Notes on designing a minibinder against an Hpt domain

The target is an Hpt domain-containing protein from an uncultured Methylobacterium species, and the sequence used here may be just one domain of it. Hpt domains are best known for relaying phosphoryl groups in bacterial signaling. Everything below, structures and binding outcomes alike, is computed rather than measured, so each effect is a prediction.

Target sequence: MMPSRPERPSPAAECAVAPSAYDPAIVSDLEACFGRTWLLDLLGLLRDEIAARLRAPPSERETLAQDAHILVSASGTLGFLGLSQACAELGRACREGIDPTPALDLAGQAARCAREAIDRMLAEPA

The binder is a 68-residue protein of three helices, and it begins as follows.

Starting binder: SRERAEEYLRRVRATGSFLFRDPDDVRDFLRMFAIVARRHNDGDLAEEVVYLLAEIIEELVEEEEEEE

Modelled complex:
């Protein structure tokens, strides 16, 4: 099926033109400061937090806002700035009573890109 | 090294992802490092890392307050 307004490129192109999932300067600084093993463990924590909070996100706005806030911090620590920004917008929508669905969709897209990047880094030889 | 940690923290601060002035943000940030350090069974090193990062964060917050 070929979509036309679609960017449906179910496609890899859903992340189209997105900047890199993470800021490599931040990741490089962390590795230089703490070493590869520490970096990979921190990345694993972020992946775990993504799964815990976004795979089946809560419907209650206060709980969703708390999850979003935690992800802002966890992703920002490791330089996953697109995910961090999407989660900040999600938290704002929850606090302001705005429909969170568009922000949640964007956070889900950013989270998929982040998980893929994390998985690649975890699979790399040292 | 303290210099590398400071460079990292200045870069994270520049992103604006979270605020070093917000004690909840700082606690969440430092907790990640504490968890990793405990996984390495290196409690003394974990405390040294957390204290170093907390000390630099305080210095960066003081810089911001002086610029106000």
């Amino acid at each position: 099926m070929m979509p036309s307004r679609p960017e449906r490129p179910s496609p890899a192109a859903e992340c189209a033109v997105a900047p890199s999932a993470y800021d490599p300067a931040i990741v490089s600084d962390l590795e230089a400061c703490f070493g590869r093993t520490w970096l990979l463990d921190l990345l694993g924590l972020l992946r775990d937090e993504i799964a815990a909070r976004l795979r089946a996100p809560p419907s209650e706005r206060e709980t969703l806002a708390q999850d979003a806030h935690i992800l802002v911090s966890a992703s920002g620590t490791l330089g996953f700035l697109g995910l961090s920004q999407a989660c900040a917008e999600l938290g704002r929508a929850c606090r302001e009573g705005i429909d969170p669905t568009p922000a949640l969709d964007l956070a889900g897209q950013a989270a998929r890109c982040a998980r893929e990047a994390i998985d690649r880094m975890l699979a790399e030889p040292a | 090294s303290r210099e590398r940690a400071e460079e990292y923290l200045r870069r994270v601060r520049a992103t604006g992802s979270f605020l070093f002035r917000d004690p909840d943000d700082v606690r969440d940030f430092l907790r990640m490092f504490a968890i990793v350090a405990r996984r390495h069974n290196d409690g003394d090193l974990a405390e040294e890392v957390v204290y170093l990062l907390a000390e630099i964060i305080e210095e960066l917050v003081e810089e911001e307050e002086e610029e106000e």

The site lies almost entirely on the target's helices. Its center is greasy and partly aromatic, with the target's Leu30, Phe34, Trp38, Leu42, Leu45 and Leu78. Acidic residues, Asp29 and Asp41, sit among these, and His69, Ser73 and Thr77 form a more polar stretch. The binder's first two helices make most of the contacts, and its third adds a few. In each round, one or two edits are made to the best design so far, which we call the incumbent. Try to guess each outcome before reading on.

The first round's edit is E7K, in the binder's helix 1. Glu7 sits close to the target's Asp29, negative beside negative. E7K is worth a look, because it is predicted to improve binding to the target. Lys7 now lies against Asp29 and forms a salt bridge with it. The likely reason is charge: a repulsion becomes an attraction. The edit is carried forward.

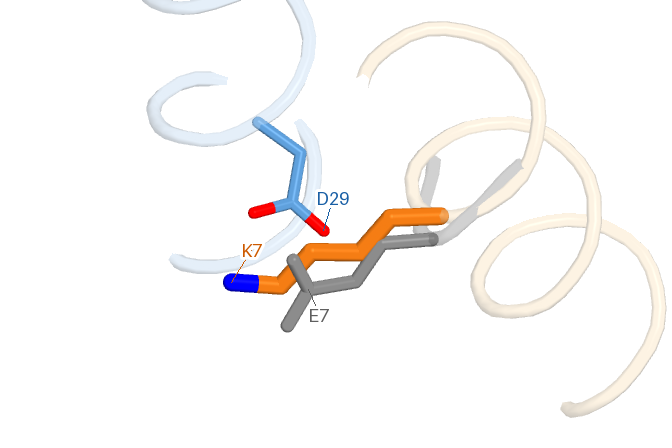
Close-up of E7K beside the target's Asp29, with the old side chain in gray, the new one in orange and the target in blue. Dashes in these pictures mark polar contacts in a single prediction; the text follows the consensus of the predictions, so the two can differ.

Next come two edits together, S17N and R31W. Ser17, in the loop after helix 1, makes a hydrogen bond through its backbone to the target's Ser84. Arg31, in helix 2, has no steady contact with the target. S17N with R31W: binding is predicted to deteriorate versus the incumbent, which stays. Asn17 still hydrogen-bonds to Ser84, while Trp31 only grazes the target's Glu49. Elsewhere, the binder's Val12 loses its contact with the target's Thr77. Perhaps a large aromatic gains little where it finds no greasy partner, but the round cannot separate the two edits.

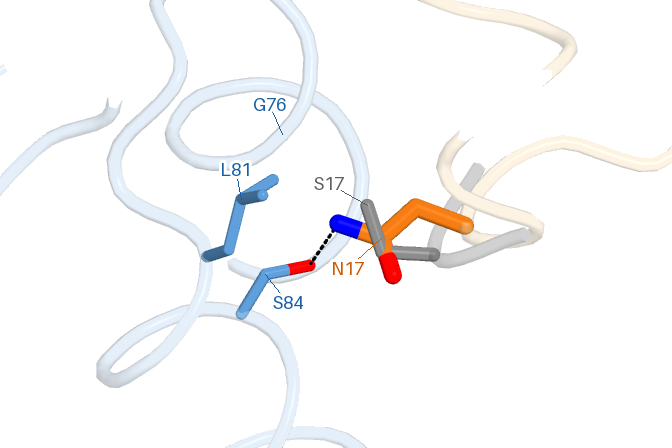
Close-up of S17N with the target's Gly76, Leu81 and Ser84.

The next edit is V49L, in helix 3, where Val49 rests on the target's Phe34 and Trp38. What is modeled in this case is a slightly larger greasy side chain, and it appears to impair binding badly, so the incumbent stays. Leu49 makes only slight contact with Phe34, and the binder's Phe18 and Leu53 lose target contacts too. The extra bulk may fit poorly in this version of the design.

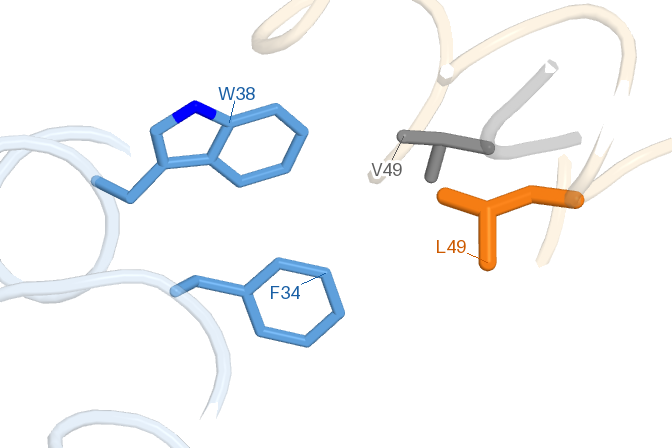
Close-up of V49L with the target's Phe34 and Trp38.

Now D22Y and D28L are made together. Asp22, in the loop, lightly touches the target's His69; Asp28, in helix 2, lightly touches Ile70 and Ser73. The pair is worth a look, because it is predicted to impair binding by a wide margin, and it is dropped. Yet the new side chains make more contacts: Tyr22 reaches His69 and Arg95, and Leu28 lies on Glu49, Ile70 and Ala74. Against that, the binder's Lys7 loses Asp29, and Phe18 loses Ser73 and Thr77. New contacts, it seems, do not make up for disturbing established ones.

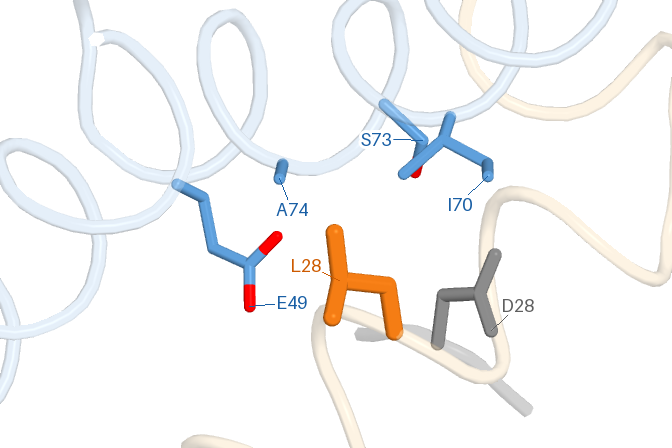
Close-up of D28L with the target's Glu49, Ile70, Ser73 and Ala74.

The following round tries R39K in helix 2. Arg39 touches the target's Asp41 and Leu45 only lightly. R39K: binding is predicted to hold steady versus the incumbent, which is kept. Lys39 forms a salt bridge with Asp41. Both residues are positively charged, which may be why the exchange matters so little.

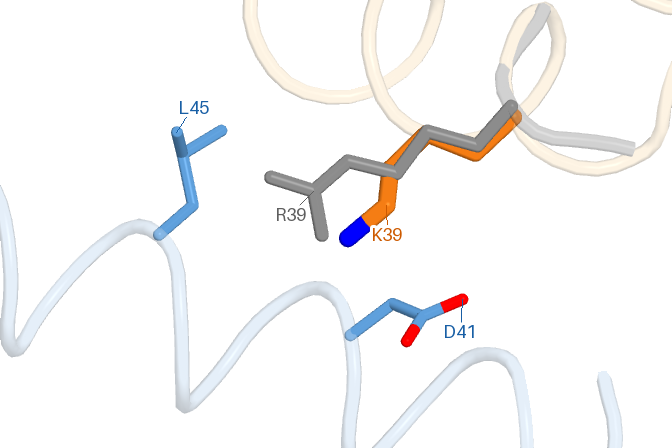
Close-up of R39K with the target's Asp41 and Leu45.

Helix 1 is next, with Y8H. Tyr8 lies on the target's Ile26, Asp29 and Leu30, and its side chain hydrogen-bonds to the backbone of Thr77. What is modeled in this case is a smaller, more polar ring, and it appears to impair binding severely. The incumbent stands. The model does not settle on a reliable placement for His8, so its contacts cannot be read. A plausible reason is the loss of Tyr8's larger aromatic surface.

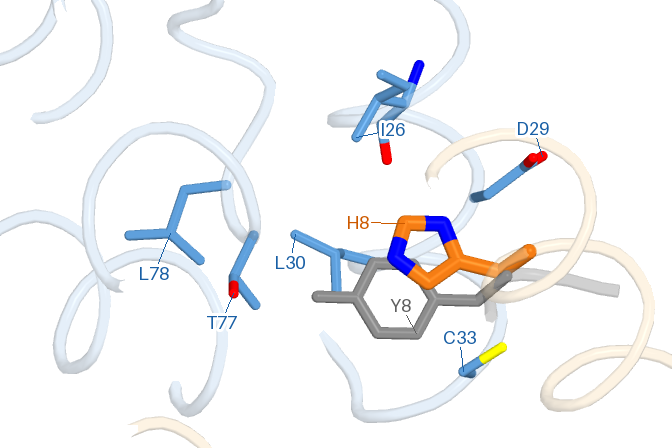
Close-up of Y8H with the target's Ile26, Asp29, Leu30, Cys33, Thr77 and Leu78.

D22E returns to the loop, where Asp22 grazes the target's His69. It is worth a look, because it is predicted to impair binding, though not drastically, and it is not kept. Glu22 has the same charge on a longer side chain, and it too only grazes His69. Nearby, the binder's Phe18 loses Ser73 and Thr77 while Leu19 picks up Thr77. The contacts at position 22 itself do not explain the drop.

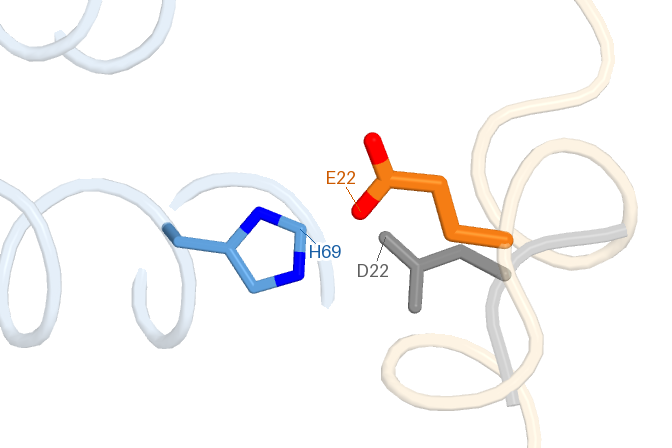
Close-up of D22E with the target's His69.

Two edits again, Y8D and D28L. Tyr8 has the contacts already described, and Asp28 still only brushes Ile70 and Ser73. Y8D with D28L: binding is predicted to deteriorate sharply versus the incumbent, which remains. Neither new residue has a dependable modeled position. Asp8 would bring a negative charge near the target's Asp29 and give up an aromatic ring, which may well hurt, but Leu28 could contribute as well.

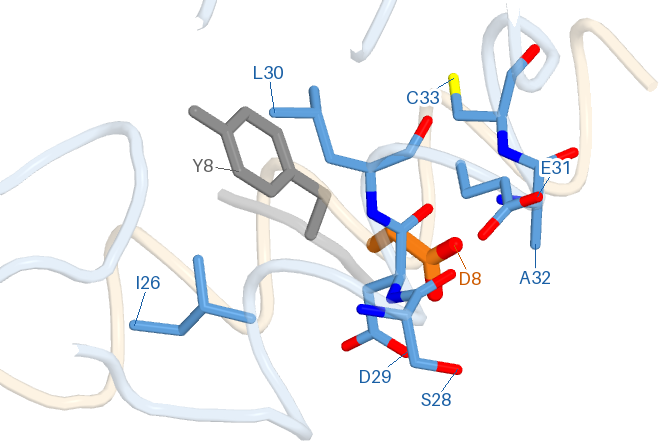
Close-up of Y8D laid onto the earlier design's pose, with the target's Ile26, Ser28, Asp29, Leu30, Glu31, Ala32 and Cys33.

A5I and D25H come next. Ala5, in helix 1, barely reaches the target's Cys33, and Asp25, in helix 2, hydrogen-bonds to His69. What is modeled in this case is a larger greasy residue plus a ring in place of an acid, and together they appear to enhance binding. Both are carried forward. Ile5 lies on Cys33 and Phe34. His25 contacts His69, Val72 and Ser73, and its side chain hydrogen-bonds to His69, including that residue's backbone. Its own backbone also bonds to Ser73. The binder's Leu53 loses Phe34. Added greasy surface and added polar contacts both fit the gain, but the round does not divide the credit.

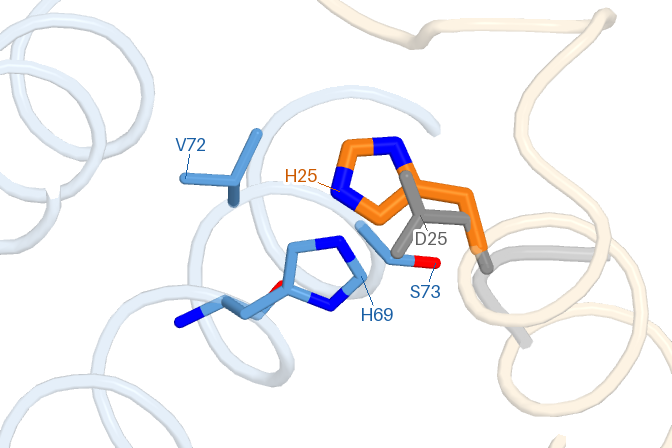
Close-up of D25H with the target's His69, Val72 and Ser73.

On this new incumbent, the next round makes F29L and H40Q, both in helix 2. Phe29 rests on the target's Thr77. His40 lies on Thr37 and Trp38 and hydrogen-bonds to Asp41. The pair is worth a look, because it is predicted to impair binding greatly, and the incumbent stays. Leu29 still touches Thr77, and Gln40 keeps Trp38 and Asp41 but not Thr37. The binder's Phe18 also loses Ser73 and Thr77. Losing an aromatic at position 29 is one possible cause; so is the change at 40.

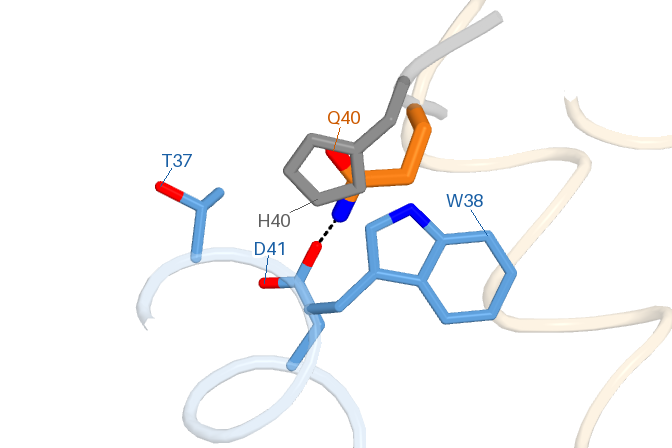
Close-up of H40Q, made together with F29L, with the target's Thr37, Trp38 and Asp41.

F33H tests the middle of helix 2. Phe33 lies on the target's Leu30, Phe34, Trp38 and Leu42. F33H: binding is predicted to hold steady versus the incumbent, which is kept. His33 retains Phe34 and Leu42 and adds a hydrogen bond to Trp38, while its contact with Leu30 goes. An aromatic ring that can also hydrogen-bond seems an acceptable stand-in here.

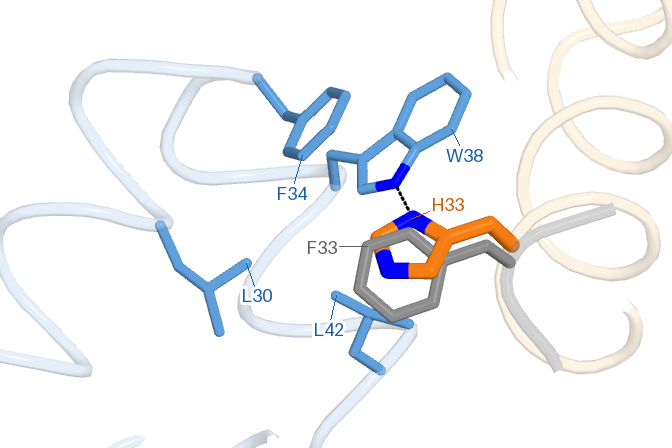
Close-up of F33H with the target's Leu30, Phe34, Trp38 and Leu42.

H40Q now comes alone. His40 has the same contacts as before, with Thr37, Trp38 and Asp41. What is modeled in this case is a polar side chain replacing a polar ring, and it appears to leave binding unaffected. The incumbent stays. Gln40 again holds Trp38 and the hydrogen bond to Asp41, which may be what counts. This makes F29L the likelier culprit in the earlier pair, unless the two edits only do harm together.

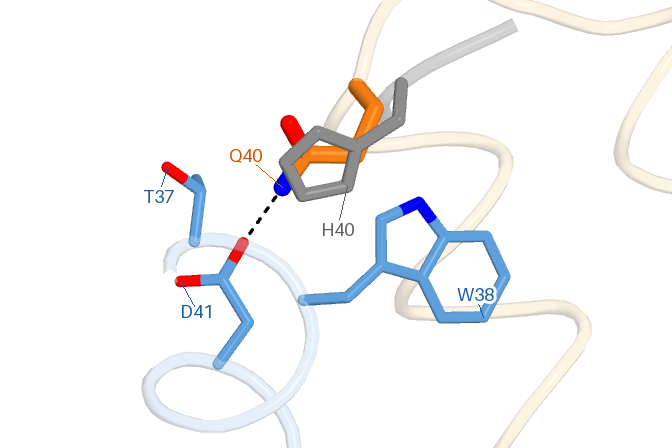
Close-up of H40Q, made alone, with the target's Thr37, Trp38 and Asp41.

D28N removes a charge from helix 2, where Asp28 brushes the target's Ile70 and Ser73. The edit is worth a look, because it isn't predicted to move binding, and the incumbent is retained. Asn28 brushes the same two residues, so a similar size and polarity may suffice. The binder's Phe18 again loses Ser73 and Thr77, this time at no predicted cost, a warning against blaming every poor result on that shift.

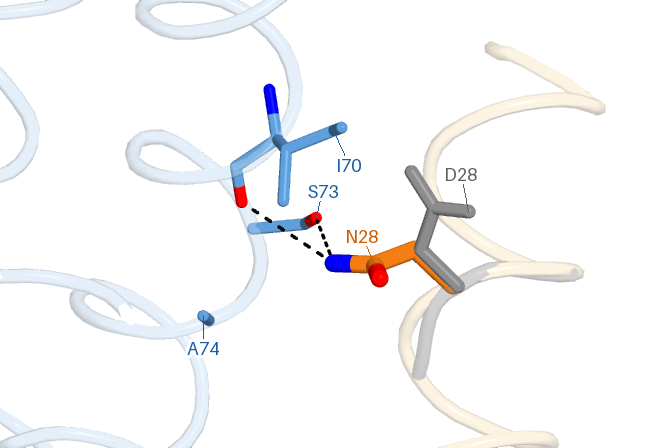
Close-up of D28N with the target's Ile70, Ser73 and Ala74.

F33A goes back to the residue that lies on Leu30, Phe34, Trp38 and Leu42. F33A: binding is predicted to deteriorate drastically versus the incumbent, which stays. Ala33 merely grazes Trp38. The simplest inference is size, since a small side chain leaves most of this greasy surface uncovered.

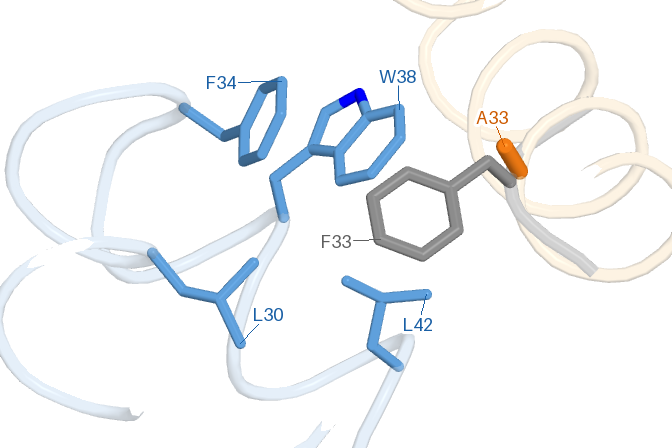
Close-up of F33A with the target's Leu30, Phe34, Trp38 and Leu42.

V49L is repeated on the present incumbent, where Val49 still rests on Phe34 and Trp38. What is modeled in this case is the same edit in a changed setting, and it appears to leave binding unaffected. The incumbent is kept. Leu49 now holds both Phe34 and Trp38, which fits the milder result. An edit's effect can depend on the design around it.

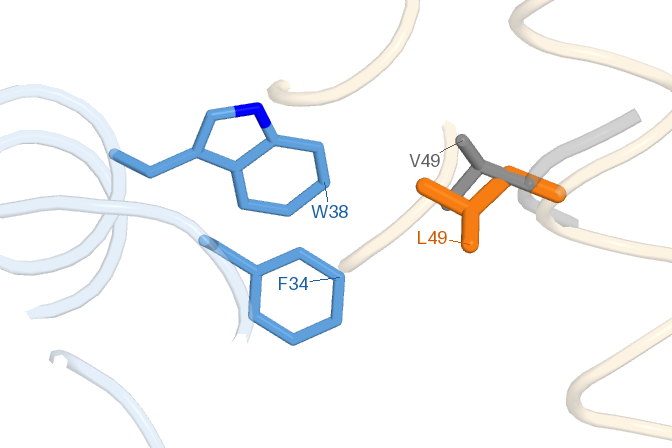
Close-up of V49L in the newer incumbent, with the target's Phe34 and Trp38.

R39K is repeated too. In this incumbent, Arg39 has a salt bridge with the target's Asp41. The edit is worth a look, because once more it isn't predicted to move binding, and nothing is carried forward. Lys39 stays against Asp41, though without a modeled salt bridge. Positive charge near Asp41 is common to both residues, and that may be enough.

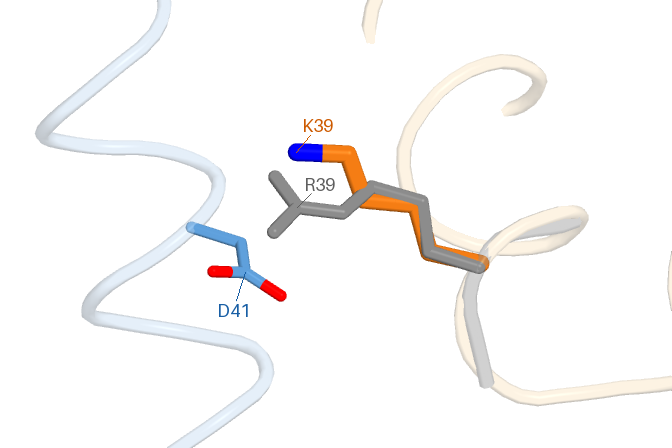
Close-up of R39K in the newer incumbent, with the target's Asp41.

F33L and R39Y are made together. Phe33 covers its four greasy neighbors, and Arg39 pairs with Asp41. F33L with R39Y: binding is predicted to deteriorate heavily versus the incumbent, which remains. Leu33 keeps Trp38 and Leu42 but loses Leu30 and Phe34; Tyr39 lies on Asp41 and Leu45. In helix 1, the binder's Arg4, Lys7 and Arg11 each lose a contact. Losing the ring at 33 and the charge at 39 may both matter, and the round cannot tell them apart.

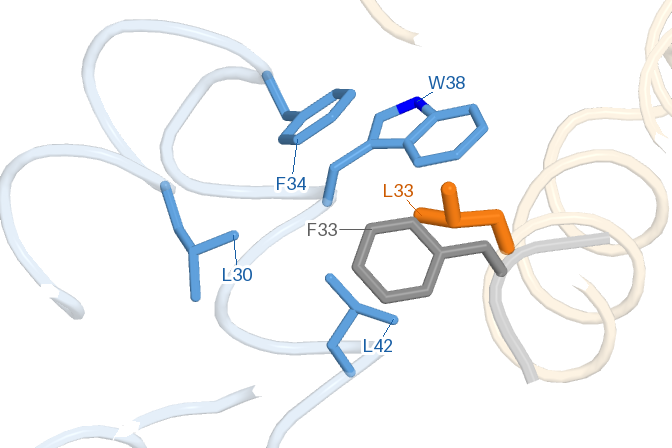
Close-up of F33L with the target's Leu30, Phe34, Trp38 and Leu42.

V49T puts a more polar side chain of similar size where Val49 meets Phe34 and Trp38. What is modeled in this case appears to leave binding unaffected, and the incumbent stays. Thr49 keeps Trp38 and loses Phe34. Similar size may be why this position tolerates the added polarity.

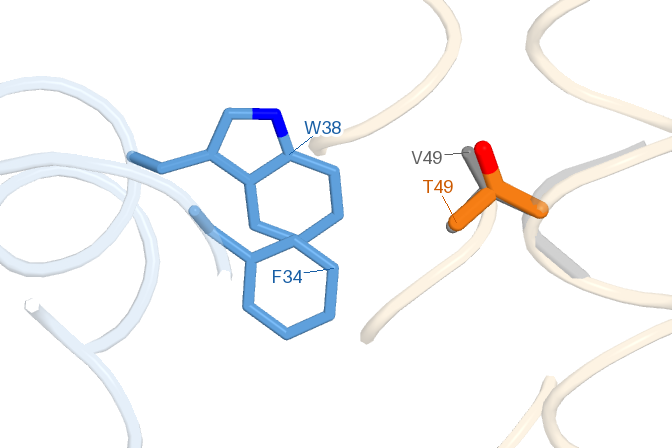
Close-up of V49T with the target's Phe34 and Trp38.

T15R and M32E are made together. Thr15, in helix 1, lies on the target's Leu81; Met32, in helix 2, lies on Leu42, Leu45 and Ala74. The pair is worth a look, because it is predicted to impair binding severely, and it is rejected. Arg15 gains a salt bridge with the target's Asp23, but Glu32 loses all of Met32's greasy contacts and sits near Glu49, another negative charge. That probably outweighs the new salt bridge, though the edits are not tested apart.

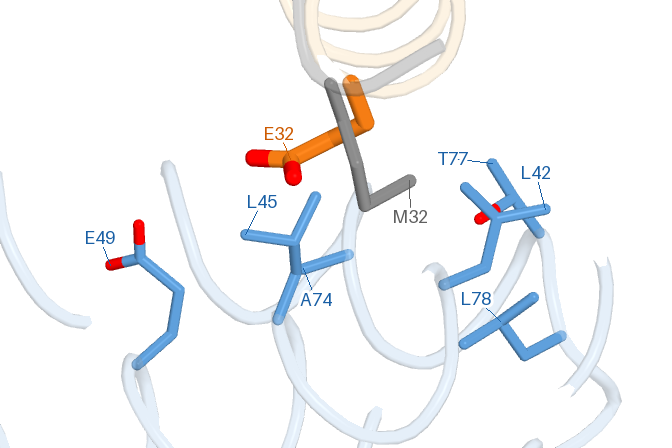
Close-up of M32E with the target's Leu42, Leu45, Glu49, Ala74, Thr77 and Leu78.

The overall best is therefore the incumbent carrying E7K, A5I and D25H, and its predicted binding is far better than the starting design's.

Final binder: SRERIEKYLRRVRATGSFLFRDPDHVRDFLRMFAIVARRHNDGDLAEEVVYLLAEIIEELVEEEEEEE

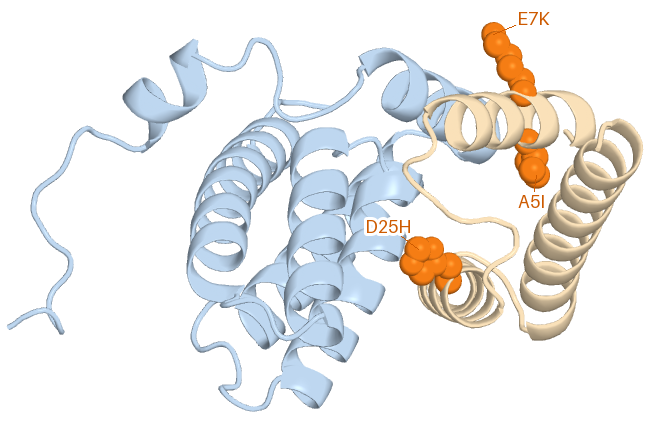
The whole final complex, with the target in pale blue, the binder in pale orange and the side chains that differ from the start shown as orange spheres.

What, then, does this target want from a binder? The predictions favor a helix 1 that answers Asp29 with positive charge: Lys at 7, beside Arg11, which also pairs with it. They favor keeping Tyr at 8, since His there does badly and Asp does badly in company with D28L. In helix 2, position 33 wants a ring to cover the greasy center. Phe and His both serve, Ala does not, and Leu fails alongside R39Y. Met32 looks worth keeping greasy, and Phe29 aromatic, though each rests on a paired round.

At the polar stretch, His25 suits His69 and Ser73, and Ile5 suits Cys33 and Phe34, but their gain is shared. Asp22 is preferred to Glu. Near Asp41, Arg and Lys are interchangeable at 39, and His and Gln at 40. Position 28 accepts Asp or Asn, while Leu appears only in pairs that do badly. Position 49 accepts Val or Thr, and Leu only in the later setting. Above all, avoid negative charge near Asp29, small side chains over the greasy center, and the assumption that more contacts mean better predicted binding.